The target was the UPF0301 protein HKN88_07455 from Pseudomonadota.

Target sequence: MQEGYLNNQLLIAMPQMHDPVFEKTVTLICEHNADGALGIVINRPIAISVGEVLQQLDLEYQGNEGNEPVLIGGPVASDRGFVLHRIDSDLNSEHGRWASSLDVSEQIRVTTSKDIMLAIANGSGPSQKAFALGYSGWEAGQLEEELLANAWLTAPCDTRILFEIPYAQRWEAAAQSIGIDLHNLSGDVGHA

Starting minibinder sequence: SFRDLTFDELARIGLERSLRRLLLGEPVDEEENREIRRLMREQQPEFGSVEDEDEFYRRYFGQ

Predicted complex (target, then binder):
């Protein structure tokens, strides 16, 4: 009964959701359990990159990593950054490489420690990654209530949506991955 | 002051402070950080937020 936690699932905002933070968003649930949930919005970029700030801080920056736009991961702790990244399963040395990590799945990790930022700056960081500022949090039972209220669709995590598909296309791509056309849910079309 | 800044300008400050704290060990003015967090939330009203942000963060990241 309580076995349906959404670890490594995408939350897809329903078209009728008008919350300014979550309207038309896709959120990766990084952890979901009886105590609550933590997620990162993956399709709200801002026009700055980690590389620009690293260069401003006069660190030895290679200039060809960290150039992706920073994602606004959610409204919580907006002065804290997170690196969402893939773990290459063929390289067992990646396990335990970063000092402060949360495992999302066997393929996906969120890392907050200094070591990953230094690696990105010198060109030895993860091959697929995104930097998020802030995160989304749910207290115990809150996400479950929102699901019962039909605020979200859920879909399995797809690393192409996470790291490859353009930000503006991710909302529709996530819905399409489970066979849903979001325009049919908006109610604008009504009867055909 | 921070009150006149756009969301993107506040986010840039947050990012810079995050990296200075993490990479350079620079202490942060906690009162200013709380104000930046508050202003960013005011410009984007919320669900998906929590009562004690630092306690919630420590729950998942141990800091």
């Amino acid at each position: 009964m309580q076995e349906g936690y959404l670890n490594n699932q995408l939350l897809i905002a329903m078209p009728q959701m008008h919350d300014p933070v979550f309207e038309k968003t896709v959120t990766l649930i990084c952890e979901h359990n009886a105590d609550g949930a933590l997620g990162i919005v993956i399709n709200r970029p801002i026009a700055i990159s980690v590389g620009e700030v690293l260069q401003q801080l006069d660190l030895e920056y290679q200039g060809n990593e960290g150039n992706e736009p920073v994602l606004i991961g959610g409204p919580v702790a907006s002065d804290r950054g997170f690196v969402l990244h893939r773990i290459d399963s063929d390289l067992n040395s990646e396990h335990g490489r970063w000092a402060s990590s949360l495992d999302v799945s066997e393929q996906i990790r969120v890392t907050t420690s200094k070591d990953i930022m230094l690696a990105i700056a010198n060109g030895s960081g993860p091959s697929q990654k995104a930097f998020a500022l802030g995160y989304s949090g749910w207290e115990a039972g809150q996400l479950e209530e929102e699901l019962l209220a039909n605020a979200w669709l859920t879909a399995p995590c797809d690393t192409r949506i996470l790291f490859e598909i353009p930000y503006a296309q991710r909302w529709e791509a996530a819905a399409q991955s489970i066979g849903i056309d979001l325009h049919n849910l908006s109610g604008d079309v009504g009867h055909a | 002051s921070f009150r006149d800044l756009t969301f993107d300008e506040l986010a840039r400050i947050g990012l810079e402070r995050s990296l200075r704290r993490l990479l350079l060990g620079e202490p942060v003015d906690e009162e200013e950080n709380r104000e930046i967090r508050r202003l960013m939330r005011e410009q984007q009203p919320e669900f998906g937020s929590v009562e004690d942000e630092d306690e919630f963060y420590r729950r998942y990241f141990g800091q």

All structures and binding effects described here were predicted by computer, not measured in a laboratory.

## Variant 1: Gly14Leu/Glu46Gly

Gly14, in the binder's first helix, only grazed the target's Ser78, Asp79 and Leu133, while Glu46, in a binder loop, brushed the target's Asp19. With both swaps the modelled interface improved, and this variant became the baseline.

Leu14 rested against Ser78 and Asp79, and Gly46 made no lasting contact. Leucine may have filled empty space, or losing Glu46 may have eased repulsion from Asp19; the pair could not separate these explanations.

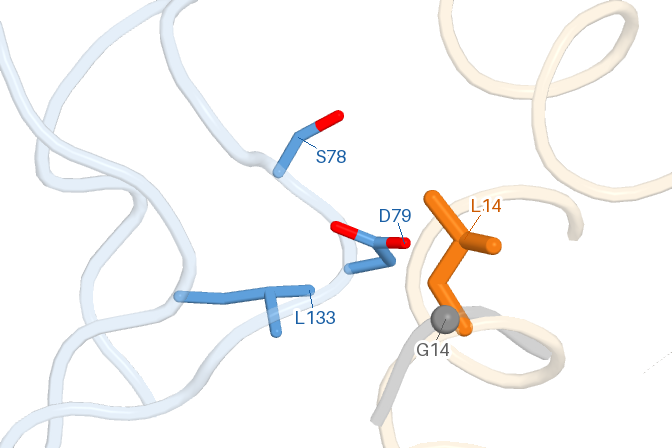
Gly14Leu beside the target's Ser78, Asp79 and Leu133, with the old side chain gray, the new one orange and target residues blue. Here and below, any dashes link polar atoms that lie close in one sampled model; the text follows the consensus of the predictions, so the two can differ.

## Variant 2: Leu15Lys/Phe56Arg

In the first helix, Leu15 sat against the target's Ile48, Val53, Phe131 and Leu133. In the third, Phe56 lay on the target's Leu38, Tyr135, Gly137 and Trp138. The pair of swaps was predicted to be very harmful, and the baseline stayed.

No reliable binding pose emerged, so new contacts could not be assigned. Burying lysine's charge among the nonpolar neighbors of position 15 was a plausible cause, though arginine may have contributed.

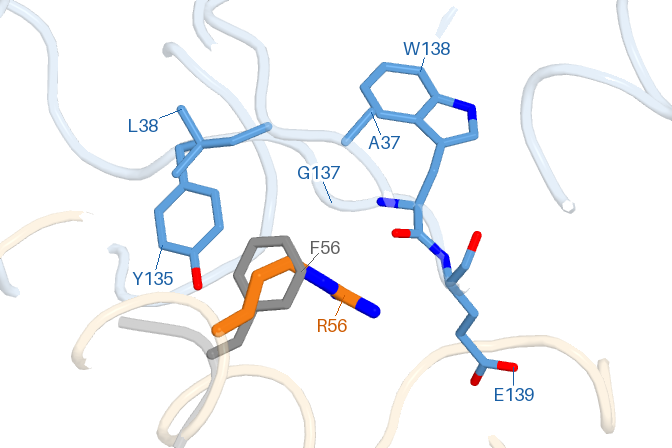
Phe56Arg with the target's Leu38, Tyr135, Gly137 and Trp138.

## Variant 3: Ser18Phe

Ser18, in the first helix, formed a hydrogen bond to the backbone of the target's Asp79. With phenylalanine there, the modelled interaction got stronger, and the swap joined the baseline.

The ring lay against the target's Arg80, Gly81 and Phe131, and the binder's Arg37 gained hydrogen bonds to the target's Ser78 and Pro75 backbone. Extending the nonpolar contact around Phe131 probably repaid the loss of serine's hydrogen bond.

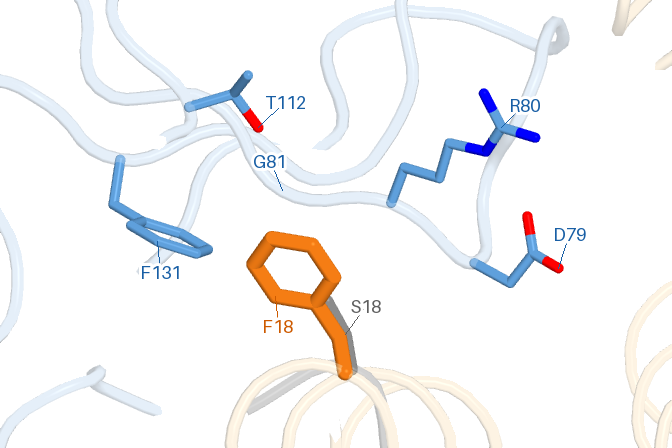
Ser18Phe among the target's Asp79, Arg80, Gly81 and Phe131.

## Variant 4: Ser49Asn

The binder's loop residue Ser49 lightly touched the target's Pro75 and Val76. Asparagine was predicted to be harmless but no better, so it was not kept.

Asn49 found no steady partner. In the starting design this position had bonded to the target's Gly137 through its backbone, which may explain why the side chain mattered little.

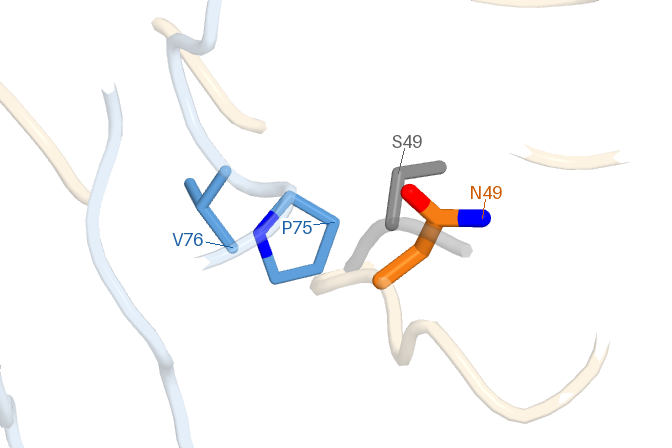
Ser49Asn near the target's Pro75 and Val76.

## Variant 5: Asp8Glu

Asp8, early in the first helix, leaned on the target's Ile46. The swap left the modelled interface essentially unchanged, and the baseline kept aspartate.

Glu8 touched the same isoleucine. One more methylene group preserved the charge and apparently reached nothing new.

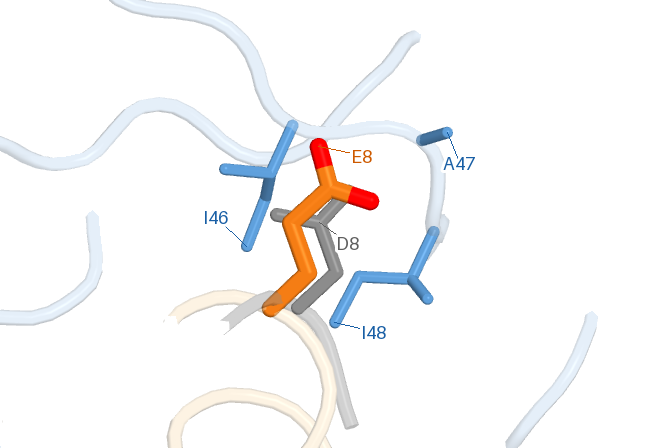
Asp8Glu next to the target's Ile46, Ala47 and Ile48.

## Variant 6: Leu15Glu

In the baseline, the binder's Leu15 nestled among the target's Val53, Phe131 and Leu133. On this single swap the modelled interface deteriorated sharply, and leucine stayed.

Glu15 still met Phe131 and Leu133, but traded Val53 for Val70. A carboxylate in this greasy pocket would give up water with no countercharge in return, the likely source of the penalty. This also strengthened the suspicion that Lys15 had hurt variant 2.

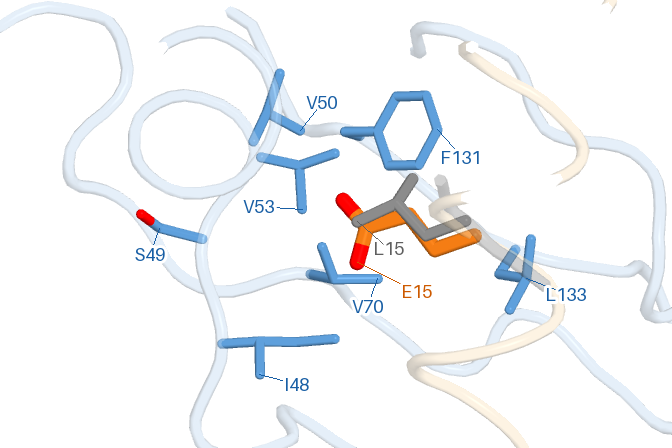
Leu15Glu amid the target's Ile48, Val53, Val70, Phe131 and Leu133.

## Variant 7: Leu22Ile/Glu53Asp

The first helix's Leu22 contacted the target's Ser113, Lys114 and Met117. The third helix's Glu53 lay against the target's Val76 and hydrogen-bonded to the Ala77 backbone. The modelled interaction held about level, and neither swap was adopted.

Ile22 retained Lys114 and Met117, whereas the shorter Asp53 lost steady contact with the target. Either Glu53's contacts were dispensable, or new ones elsewhere, such as the binder's Phe18 with Met117, compensated.

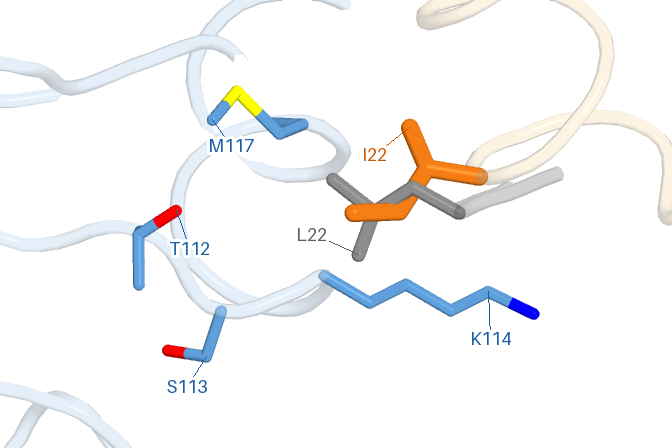
Leu22Ile beside the target's Ser113, Lys114 and Met117.

## Variant 8: Gly46Trp/Phe47Tyr

In the binder's loop, Gly46 scarcely reached the target's Val21, while Phe47 covered the target's Ile72, Gly74, Pro75 and Ser78. Together the swaps were predicted to be harmless, without a gain, and the baseline stood.

Trp46 took over much of Phe47's site and also met the target's Phe22, Val41 and Arg44. Tyr47 moved to the target's Phe22, Glu146 and Trp152. The loop seemed able to place rings in several ways, but the contacts did not explain why wider coverage brought no benefit.

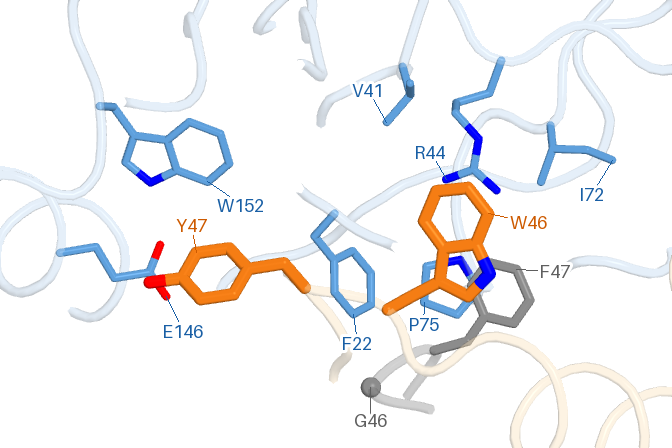
Gly46Trp/Phe47Tyr, with the old binder laid onto the new pose, near the target's Phe22, Arg44, Ile72, Pro75 and Trp152.

## Variant 9: Phe7Tyr

Phe7, in the first helix, rested on the target's Ile72. Tyrosine made no appreciable difference to the modelled interface and was not carried forward.

Its ring kept the Ile72 contact, and the added hydroxyl evidently neither found a partner nor got in the way.

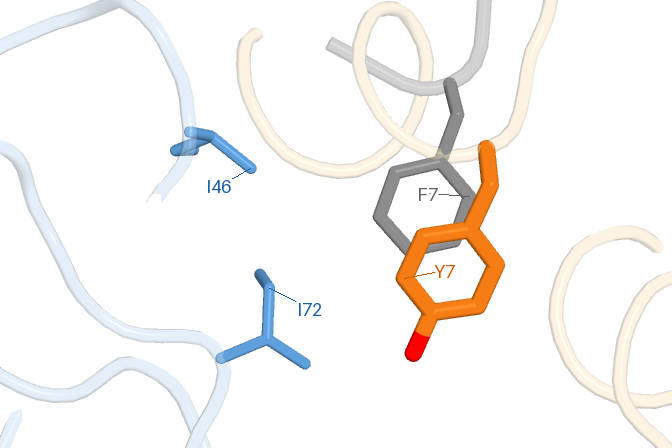
Phe7Tyr with the target's Ile46 and Ile72.

## Variant 10: Leu14Ser/Arg59Lys

The binder's Leu14 touched the target's Asp79, and Arg59, in the third helix, lay against the target's Asp35 and bonded to its backbone. The modelled interaction got neither stronger nor weaker, leaving the baseline in place.

Lys59 preserved the hydrogen bond. Ser14 only skimmed the target, while the binder's Asn33 picked up a hydrogen bond to Asp79. Leucine therefore looked nonessential, a reason not to credit it alone for variant 1.

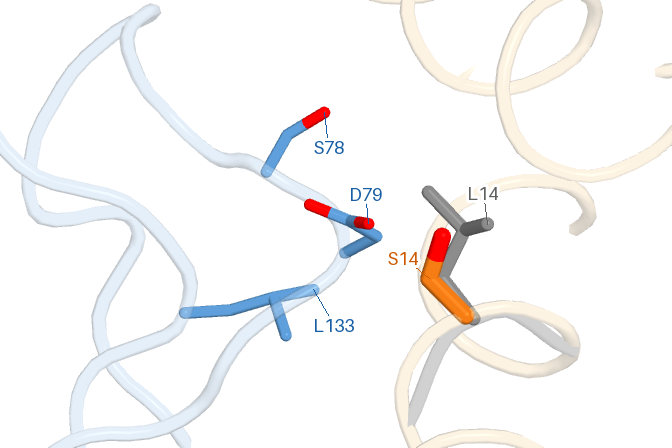
Leu14Ser near the target's Ser78, Asp79 and Leu133.

## Variant 11: Leu24Ile

Leu24, at the end of the first helix, contacted the target's Leu59. This swap was predicted to be neutral, and the baseline retained leucine.

Ile24 made only glancing contact with the target's Leu57 and Leu59. A looser fit at no evident cost suggested a peripheral position.

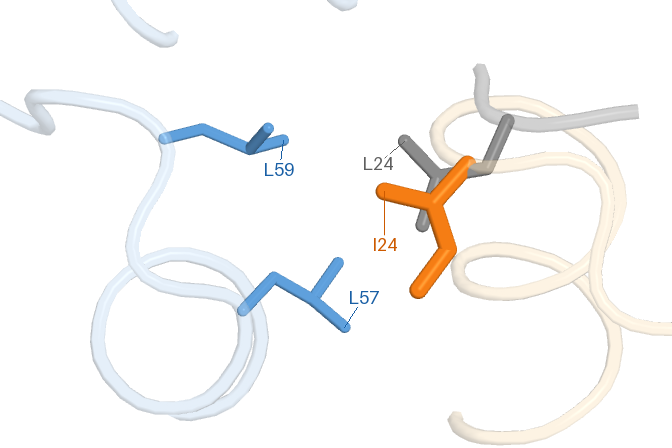
Leu24Ile beside the target's Leu57 and Leu59.

## Variant 12: Arg37Lys/Phe56Met

Arg37, in the second helix, touched the target's Ala77 and Asp79 and hydrogen-bonded to Ser78 and the Pro75 backbone. The binder's Phe56 still lay on Leu38, Tyr135, Gly137 and Trp138. The modelled interface stayed about as good, and both swaps were set aside.

Lys37 formed a salt bridge with Asp79, while Met56 kept only Tyr135 and Gly137. Unless the salt bridge masked a loss, position 56 did not need an aromatic ring.

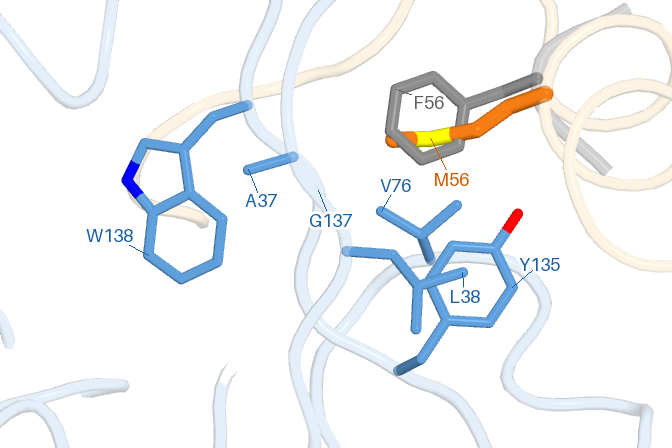
Phe56Met with the target's Leu38, Tyr135, Gly137 and Trp138.

## Variant 13: Asn33Tyr

Asn33, in the second helix, had only marginal contact with the target's Asp79. Tyrosine was predicted to be harmful, so the baseline was unchanged.

Tyr33 both pressed against Asp79 and hydrogen-bonded to it, but the binder's Leu14 lost that residue and Arg37 lost its bond to the target's Pro75 backbone. The bulky ring may have crowded its neighbors, although these shifts alone did not clearly explain the outcome.

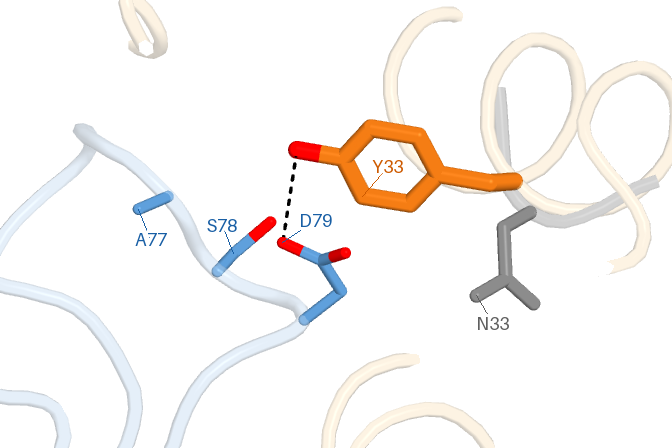
Asn33Tyr beside the target's Ala77, Ser78 and Asp79.

## Variant 14: Leu10Gln/Phe56Glu

Leu10, in the first helix, had no persistent contact with the target, whereas the binder's Phe56 spanned Leu38, Tyr135, Gly137 and Trp138. The combination was predicted to be helpful and became the baseline.

Gln10 likewise stayed clear of the target. Glu56 gave up most of the ring's contacts but lay against Tyr135 and hydrogen-bonded to it. That bond may have supplied the gain, though an indirect effect of Gln10 could not be excluded. Unlike position 15, this site accepted a negative charge, perhaps because it offered a polar partner.

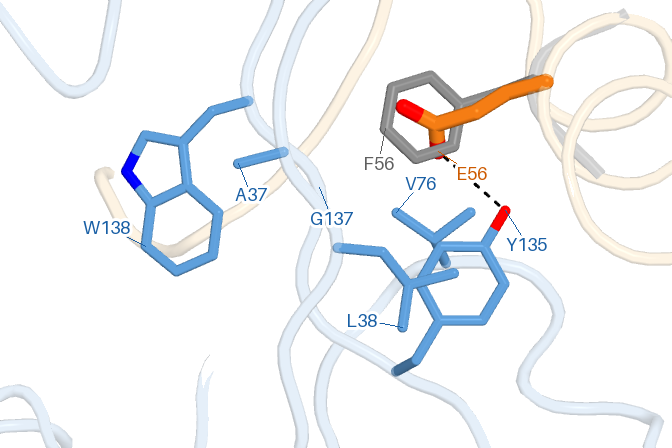
Phe56Glu with the target's Leu38, Tyr135, Gly137 and Trp138.

## Variant 15: Gln44Asn/Gly46Glu

In the binder's loop, Gln44 hydrogen-bonded to the target's Arg44 and touched Pro75, while Gly46 had no stable contact. The modelled interaction got weaker, and neither swap was kept.

The shorter Asn44 lost both partners and met the target's Val21 instead. Glu46 again brushed the target's Asp19, and the binder's Glu51 came near the target's Glu139. The lost bond, repulsion between acids, or both could have been responsible. Glu46 had also been on the poorer side of the comparison in variant 1, but was never tested alone.

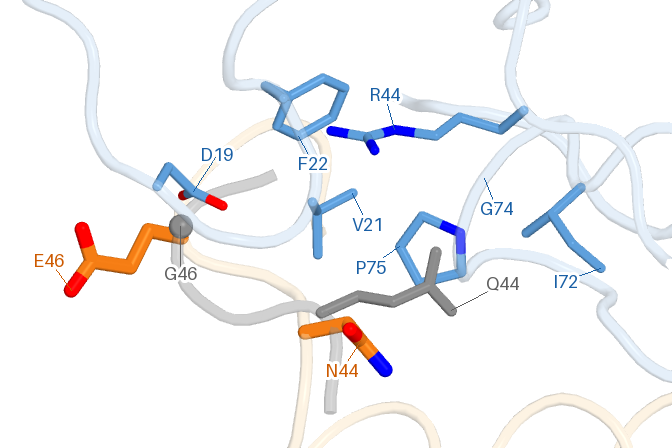
Gln44Asn/Gly46Glu near the target's Asp19, Val21, Arg44 and Pro75.

## The final design and what the predictions favored

Variant 14 was the best overall, carrying Leu10Gln/Gly14Leu/Ser18Phe/Glu46Gly/Phe56Glu. Its interface was modelled with confidence and was greatly improved over the start.

Final sequence: SFRDLTFDEQARILLERFLRRLLLGEPVDEEENREIRRLMREQQPGFGSVEDEDEEYRRYFGQ

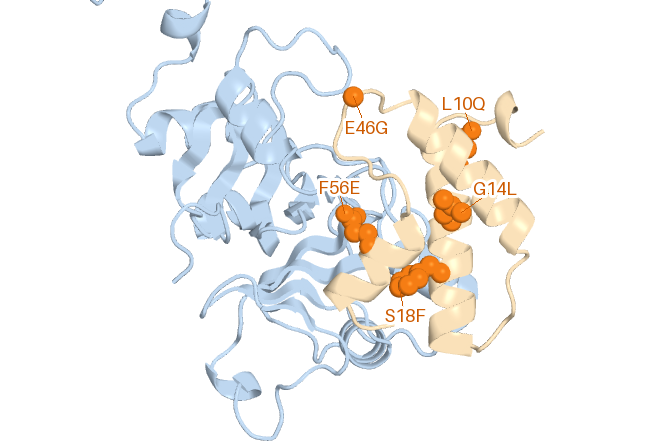
The whole final complex, with the target pale blue, the binder pale orange and side chains that differ from the start as orange spheres.

Above all, the predictions favored a nonpolar face on the binder's first helix: leucine at 15 against the target's Val53, Phe131 and Leu133, and phenylalanine at 18 reaching Arg80, Gly81, Met117 and Phe131. Leucines 19, 22 and 23 extended that face.

In the binder's loop, Gln44 bonded to the target's Arg44, and the backbone at 48 and 49 paired with the target's Gly137. In the third helix, Tyr57, Tyr60 and Phe61 covered the target's surface around Leu38 and Phe82, though these rings were never varied. Position 56 suited a glutamate bonded to the target's Tyr135, and either positive residue tried at 37 could pair with the target's Asp79. Conservative swaps at binder positions 7, 8, 24 and 49 changed little.

The predictions argued most strongly against a charge at binder position 15. They also disfavored tyrosine at 33 and, less certainly, shortening Gln44 or placing an acid at 46 near the target's Asp19.